Designing a nanobody against a calponin-homology domain

The target is a calponin-homology (CH) domain-containing protein from Amniota: MNPEEQIVTWLISLGVLNSPKKIVDDPEGFLKTSLKDGTVLCKLINRLLPGSAEKYCLEPKNEADCISNIEEFLKGCALLKVEVFDPHDLYTGDQFFKVLSTLTAVNKATEGFTLCFAVM

The starting nanobody, numbered sequentially along its chain, is: QVQLQESGGGLEQAGDSLRLSCAASGLTSSDYDDGWFRQAPGKEREFVAYIDSDGRFTYYTNSVKGRFTISRDNAKNTVYLQMNSLKPEDTAVYYCARDKESIIRFLRGNPQYWGQGTQVTVSS

Structure prediction before any mutation:
Amino acid sequence: MNPEEQIVTWLISLGVLNSPKKIVDDPEGFLKTSLKDGTVLCKLINRLLPGSAEKYCLEPKNEADCISNIEEFLKGCALLKVEVFDPHDLYTGDQFFKVLSTLTAVNKATEGFTLCFAVM
Amino acid sequence: QVQLQESGGGLEQAGDSLRLSCAASGLTSSDYDDGWFRQAPGKEREFVAYIDSDGRFTYYTNSVKGRFTISRDNAKNTVYLQMNSLKPEDTAVYYCARDKESIIRFLRGNPQYWGQGTQVTVSS
Repeated sequence: MNPEEQIVTWLISLGVLNSPKKIVDDPEGFLKTSLKDGTVLCKLINRLLPGSAEKYCLEPKNEADCISNIEEFLKGCALLKVEVFDPHDLYTGDQFFKVLSTLTAVNKATEGFTLCFAVM
Repeated sequence: QVQLQESGGGLEQAGDSLRLSCAASGLTSSDYDDGWFRQAPGKEREFVAYIDSDGRFTYYTNSVKGRFTISRDNAKNTVYLQMNSLKPEDTAVYYCARDKESIIRFLRGNPQYWGQGTQVTVSS
């Protein structure tokens, strides 16, 4: 399974990304579209570090809303001390390999403690 | 030799404020993340608050969020916990802790260095 497919599977398993109704033949394109507005990423970081992205835009309407959401996610990444990407790398999709690298690192840094904070 | 020493604990009434200090020696503060833990009688020690090495990022357990503030002064090699709006449920021995890695060491309850603890008692 390539990194894009692993990330899609992981995000679906956490309940932050909806399972697609059809077979995904372009996992990278699916991720670019699904993550662009930053809402899925804010849900992700709140699952991993509850309360870390308290205020994010639930229905982003413009670039500024999307960038603001992505920035909230990246603050949580800083707590995990993983290498981050520029919000525009995700928003434009031009440097998407950096986004995948960060998500892979977040997955690895948080392995084994997802949802454990709810019972601690 | 590395030492962490808490101070500032005591007896308070509900609604009062208290400030804890943690003096570190034998370590350069700017190289380390810091945190506070607490242990109530008959309970396991629990995570309270975290601050990174340069003071840019903080994280709190839900029960203290908005009431407690962690801060640091690297020039004095000291970490603080400002506790406002104290509740009887805050009664515990409070420990400071220090580690180089990341918040994950603190959330797992396994930072490398620990203080000896200071008692905080909050009466109703």

All structures and outcomes here come from computation, and no affinity has been measured.

What happens when the nanobody takes T58Y, Y59L and S102L? Predicted affinity falls sharply, and the start remains the working design. In CDR2, Y59 originally lies against target L49 and L79 and hydrogen-bonds to the P50 backbone, which a leucine side chain cannot do. The variant has no reliable pose, so the cause is uncertain.

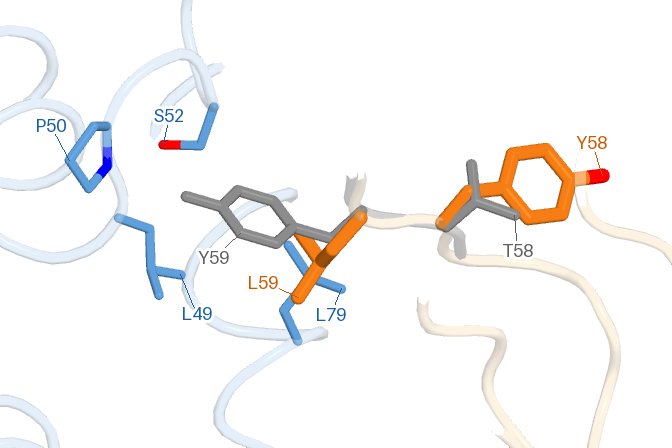
Y59L and T58Y are overlaid on the earlier pose near target L49, P50 and L79, with old side chains gray, new ones orange and target residues blue. These views use one predicted model apiece and draw its polar contacts as dashes; a bond that most other predictions lack is treated as absent in the text.

How do Y59G, S102K and L107N fare? Binding is predicted to be far weaker, with no dependable placement. Glycine removes the Y59 ring, while in CDR3 lysine puts a positive charge beside target K81 and asparagine replaces a hydrophobic contact with target F113. Any of these could hurt.

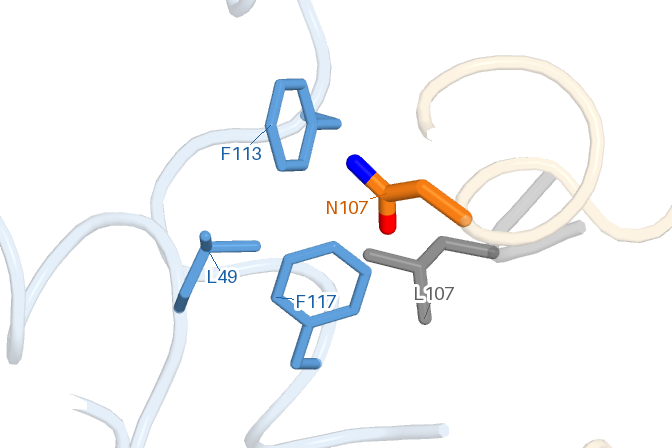
L107N is overlaid on the earlier pose beside target L49, F113 and F117.

What follows from F57Y, R108Y and G109Q? Predicted affinity rises, and this becomes the working design. Binder R108 hydrogen-bonded to the target's E111 backbone; Y108 instead bonds to the L48 backbone and rests against F113, plausibly a better fit for this hydrophobic surface. Y57 keeps the contacts with target A78 and L79, and Q109 makes no lasting contact.

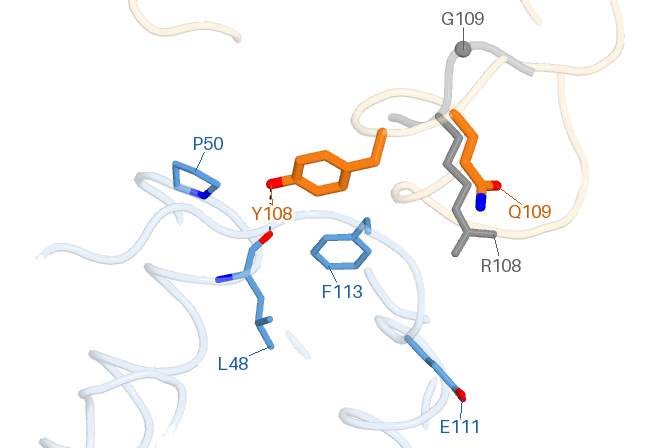
R108Y and G109Q appear with target L48, E111 and F113.

What do Y57F and I104V do? The model makes binding much less likely, so both are dropped. Binder position 57 touches the same residues either way, but the shorter V104 loses target L80 and keeps only F113. That suggests this CDR3 position needs reach.

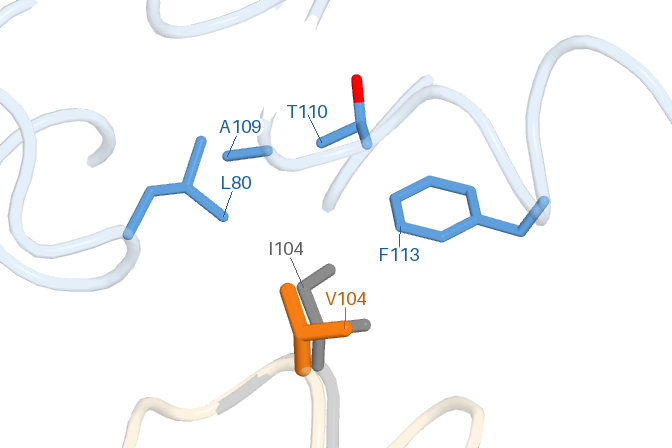
I104V is shown near target L80, T110 and F113.

What is the effect of I103V with Y108W? Predicted binding is weaker, and the working design stands. In CDR3, V103 preserves isoleucine's contacts with target L49 and L79. Tryptophan lies against target F113 and F117 but lacks tyrosine's hydrogen bond to L48, making it the likelier cause.

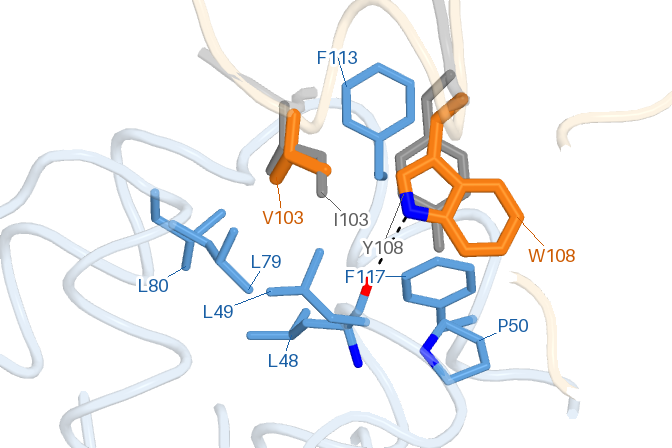
Y108W and I103V appear with target L48, L49, L79, F113 and F117.

Where do D33E, E101D and Y108K lead? Predicted affinity falls, and none is kept. E33 in CDR1 retains the salt bridge to target K81, and position 101 stays marginal. K108 loses the bond to target L48 and only grazes F113, which may outweigh new contacts elsewhere.

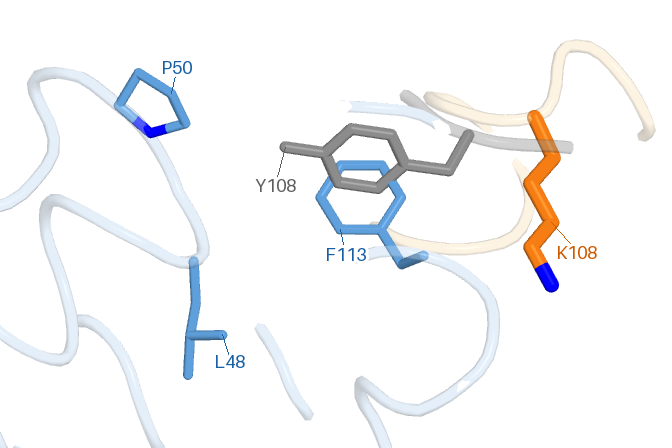
Y108K is drawn with target L48, P50 and F113.

How does the design respond to Y59F, E101L and Y108R? It is less likely to bind, by the model, and the variant is set aside. F59 still meets the target's leucines but has no hydroxyl for the P50 backbone, and R108 gives up the L48 bond. L101 hardly reaches target K81, so the lost tyrosines are the main suspects.

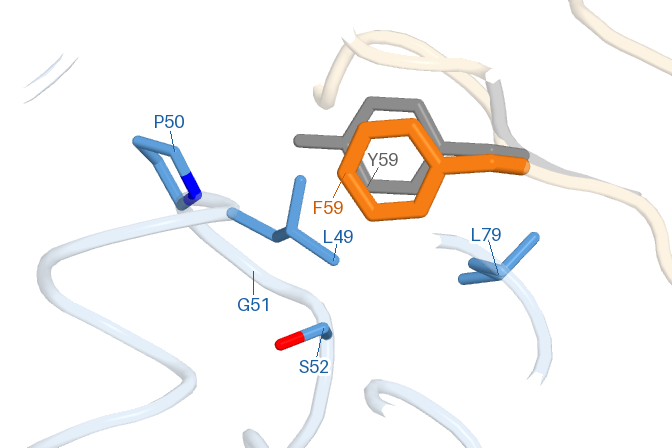
Y59F is shown beside target L49, P50, S52 and L79.

What comes of T28P and D52R? Predicted binding is stronger, and both are carried forward. Binder D52 had no stable contact, whereas the longer arginine reaches from CDR2 to hydrogen-bond with the target's A78 backbone and lie along K81. Binder K100 also gains a backbone hydrogen bond to K81. P28 in CDR1 stays off the target, though an indirect effect is possible.

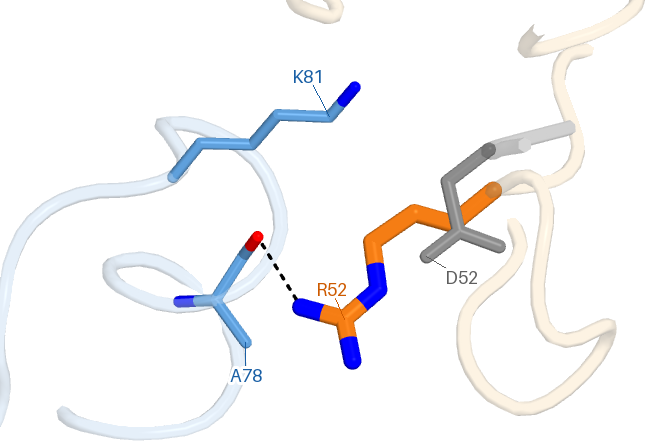
D52R appears with target A78 and K81.

What about L107R and Q109H? Predicted affinity drops, leaving the working design unchanged. Binder Q109, which by now rests on target F113, becomes a histidine that only brushes it, and Y57 loses target K75. Position 107 is peripheral with either side chain, though a charge may sit poorly near target L49.

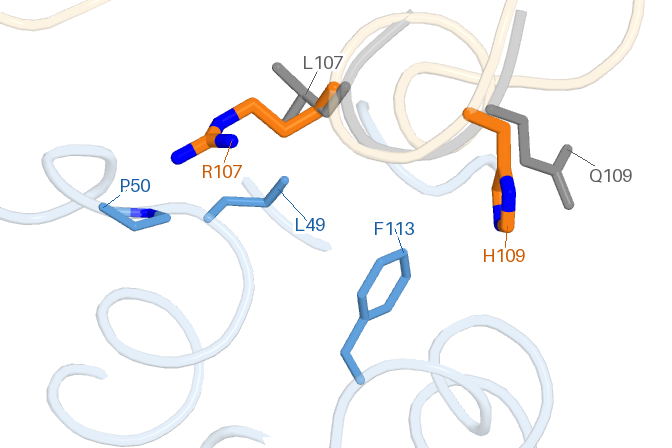
Q109H and L107R are drawn near target L49, P50 and F113.

How do I104L and R105H turn out? The model rates binding more likely, and the pair joins the working design. L104 keeps target L80 and F113 and adds T110, H105 meets F113 where arginine had no lasting contact, and Y108 gains target C116. Fuller coverage of this patch apparently outweighs losses elsewhere, including binder K65's salt bridge to target E54.

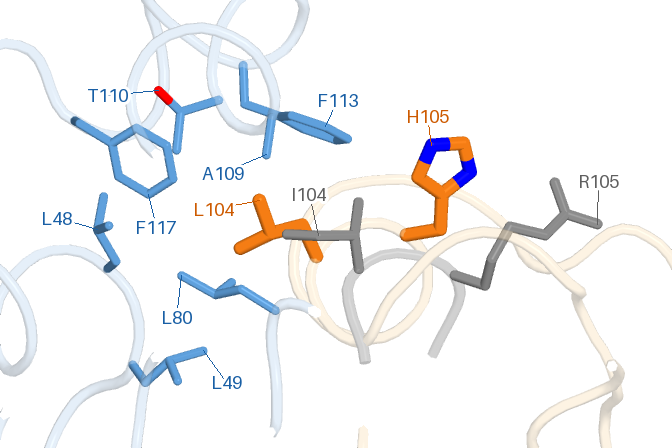
I104L and R105H appear with target L80, T110 and F113.

What results from D33N, Y50F and S102K? Predicted binding is far weaker, and the variant, lacking a credible pose, is discarded. Asparagine cannot form D33's salt bridge to target K81, and K102 brings a like charge nearby, so electrostatics may be responsible. Removing the hydroxyl of binder Y50, beside target L79, could also matter.

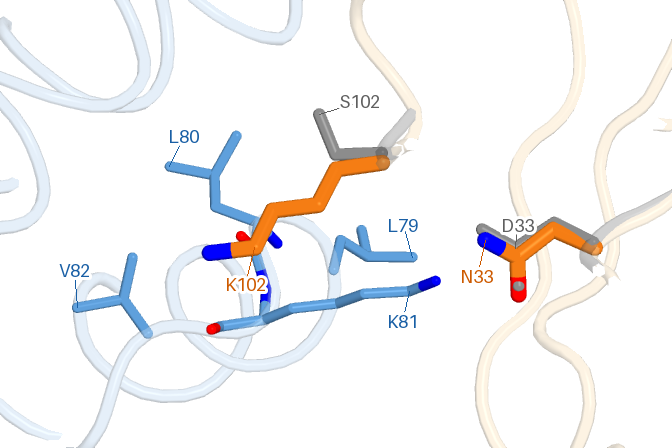
S102K and D33N are overlaid on the earlier pose near target L79, L80 and K81.

What happens with S53T, L104I and Y108R? Predicted affinity falls steeply, and the working design holds. I104 loses target T110, while R108 bonds to the E111 backbone and abandons L48, C116 and F117. Binder H105 and Q109 also leave target F113, suggesting that these CDR3 contacts support one another. Position 53 stays clear of the target.

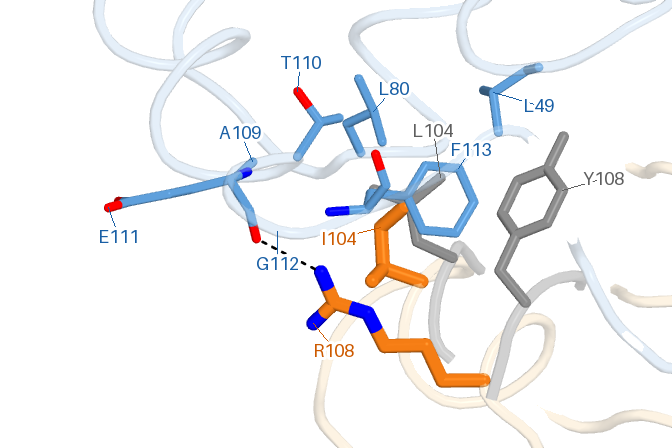
Y108R and L104I are shown with target L80, T110, E111 and F113.

How do Y50H, I103V and N110E perform? Predicted affinity rises, and all three are adopted. Binder H50 touches target L79 less than tyrosine did, V103 keeps L49 and L79, and E110 makes no stable contact. These contacts do not explain the gain, although framework K65 recovers its salt bridge to target E54 and Y59 regains target S52.

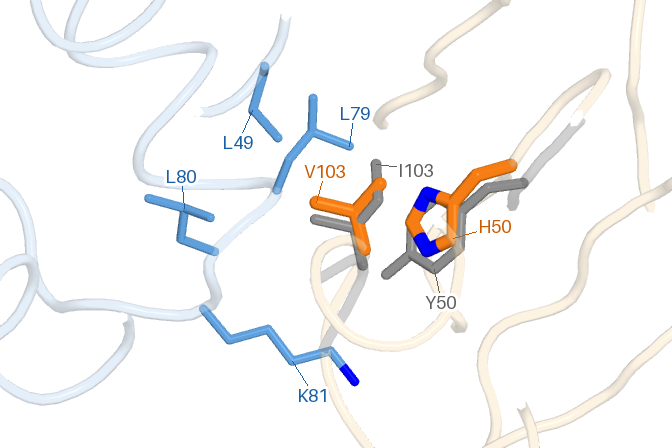
I103V and Y50H appear near target L49, L79 and K81.

What do Y57E and L107T bring? Binding becomes much less likely in the model, with no trustworthy pose, and neither is retained. Binder Y57 covered target A78 and L79, a nonpolar helix surface that probably suits a ring better than a carboxylate. L107 only skimmed the target, but its replacement may contribute.

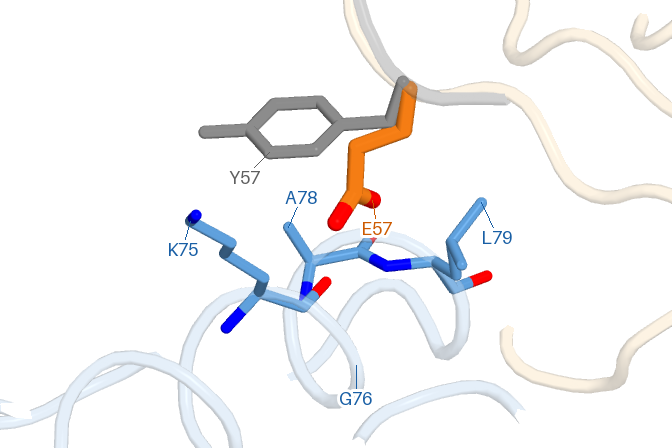
Y57E is overlaid on the earlier pose beside target K75, A78 and L79.

Where do Y59I, K100S and L104M leave the design? Its predicted binding is weaker, so they are dropped. I59 loses target P50 and its hydrogen bond, and S100 lacks the backbone bond to target K81. M104 matches leucine's partners, but Y108 shifts from target C116 and F117 to L115. Each loss could play a part.

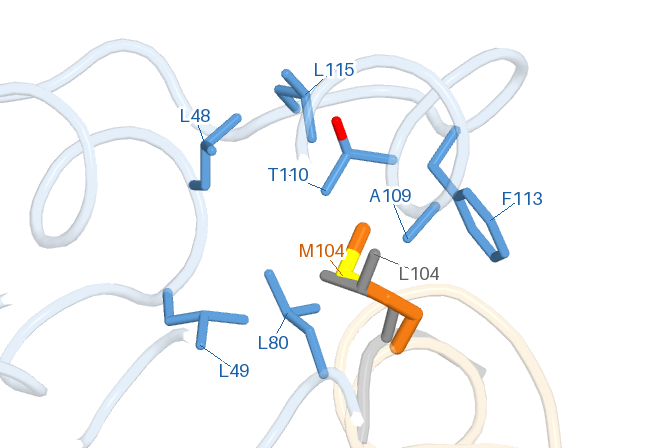
L104M is drawn with target L80, T110, F113 and L115.

And Y59I paired with L104F? Predicted affinity falls greatly, and the working design stays. I59 retains only target S52, F104 loses target L80, and binder H105 and Q109 come away from F113. Since the previous trial also had Y59I, the larger fall suggests that a rigid ring fits position 104 worse than a flexible methionine.

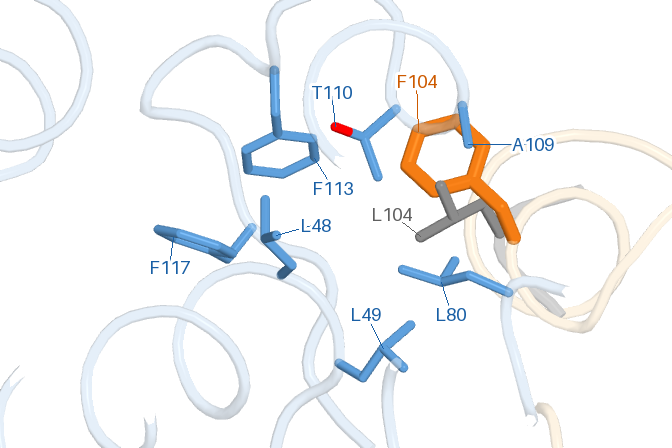
L104F appears with target L80, T110 and F113.

What is the outcome of R52N, R56P and Y108R? The variant is less likely to bind, by the model, and is not kept. N52 preserves the hydrogen bond to the target's A78 backbone, and position 56 stays out of contact. R108 keeps target F113 but loses L48, C116 and F117, probably the main cost.

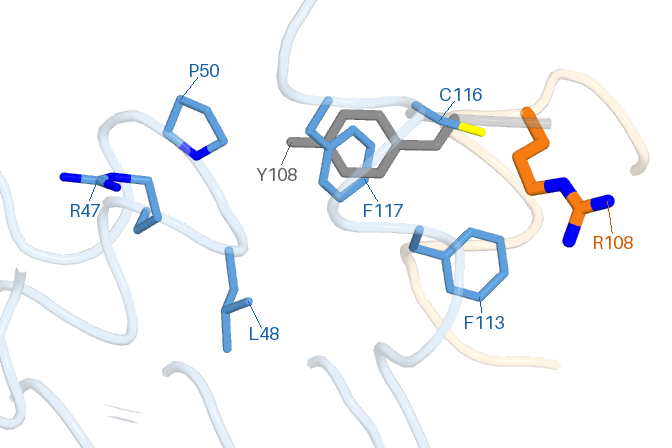
Y108R is shown with target L48, F113, C116 and F117.

How do Y59W, V103T and Y108V fare? Predicted binding is much weaker, no convincing pose emerges, and the variant is dropped. Both tyrosine hydroxyls disappear, and threonine puts a polar group against target L49 and L79. Their separate effects cannot be told apart.

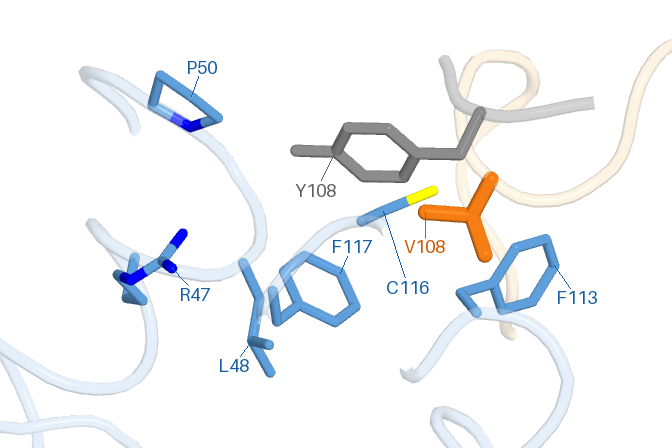
Y108V is overlaid on the earlier pose near target L48, F113, C116 and F117.

The best design overall carries T28P, Y50H, D52R, F57Y, I103V, I104L, R105H, R108Y, G109Q and N110E. It has a confidently modelled interface and far stronger predicted binding than the start.

Its sequence is: QVQLQESGGGLEQAGDSLRLSCAASGLPSSDYDDGWFRQAPGKEREFVAHIRSDGRYTYYTNSVKGRFTISRDNAKNTVYLQMNSLKPEDTAVYYCARDKESVLHFLYQEPQYWGQGTQVTVSS

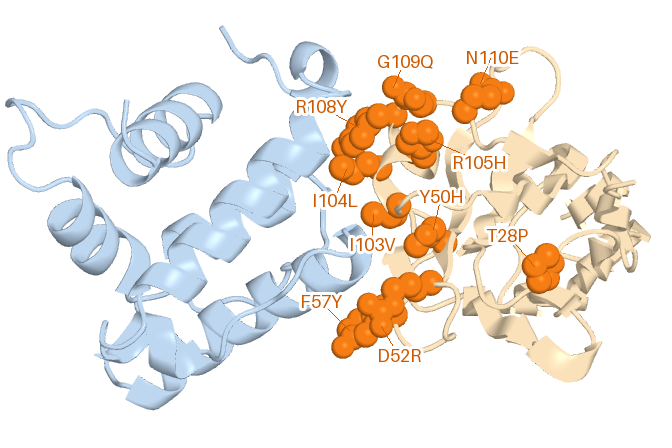
The whole final complex shows the target in pale blue, the binder in pale orange and side chains that differ from the start as orange spheres.

For this target, the predictions favor hydrophobic coverage anchored by hydrogen bonds to its backbone. Tyrosines at binder positions 59 and 108 supply both, bonding to target P50 and L48 while covering L49 and L79 on one side and F113, C116 and F117 on the other. Every variant replacing either tyrosine fares worse, though always alongside other mutations. Leucine appears best at binder position 104, spanning target L80, T110 and F113, with H105 and Q109 also meeting F113. Around target A78 and L79, the predictions favor a ring at binder position 57, a small hydrophobic side chain at 103 and a hydrogen-bond donor such as arginine at 52. Target K81 pairs with an acid at binder position 33, and target E54 with binder K65. The changes to avoid, on this modelled evidence, are losing either anchoring tyrosine, putting valine or a bulky ring at 104, placing charges at 57 or 108, and setting a lysine at 102 beside target K81.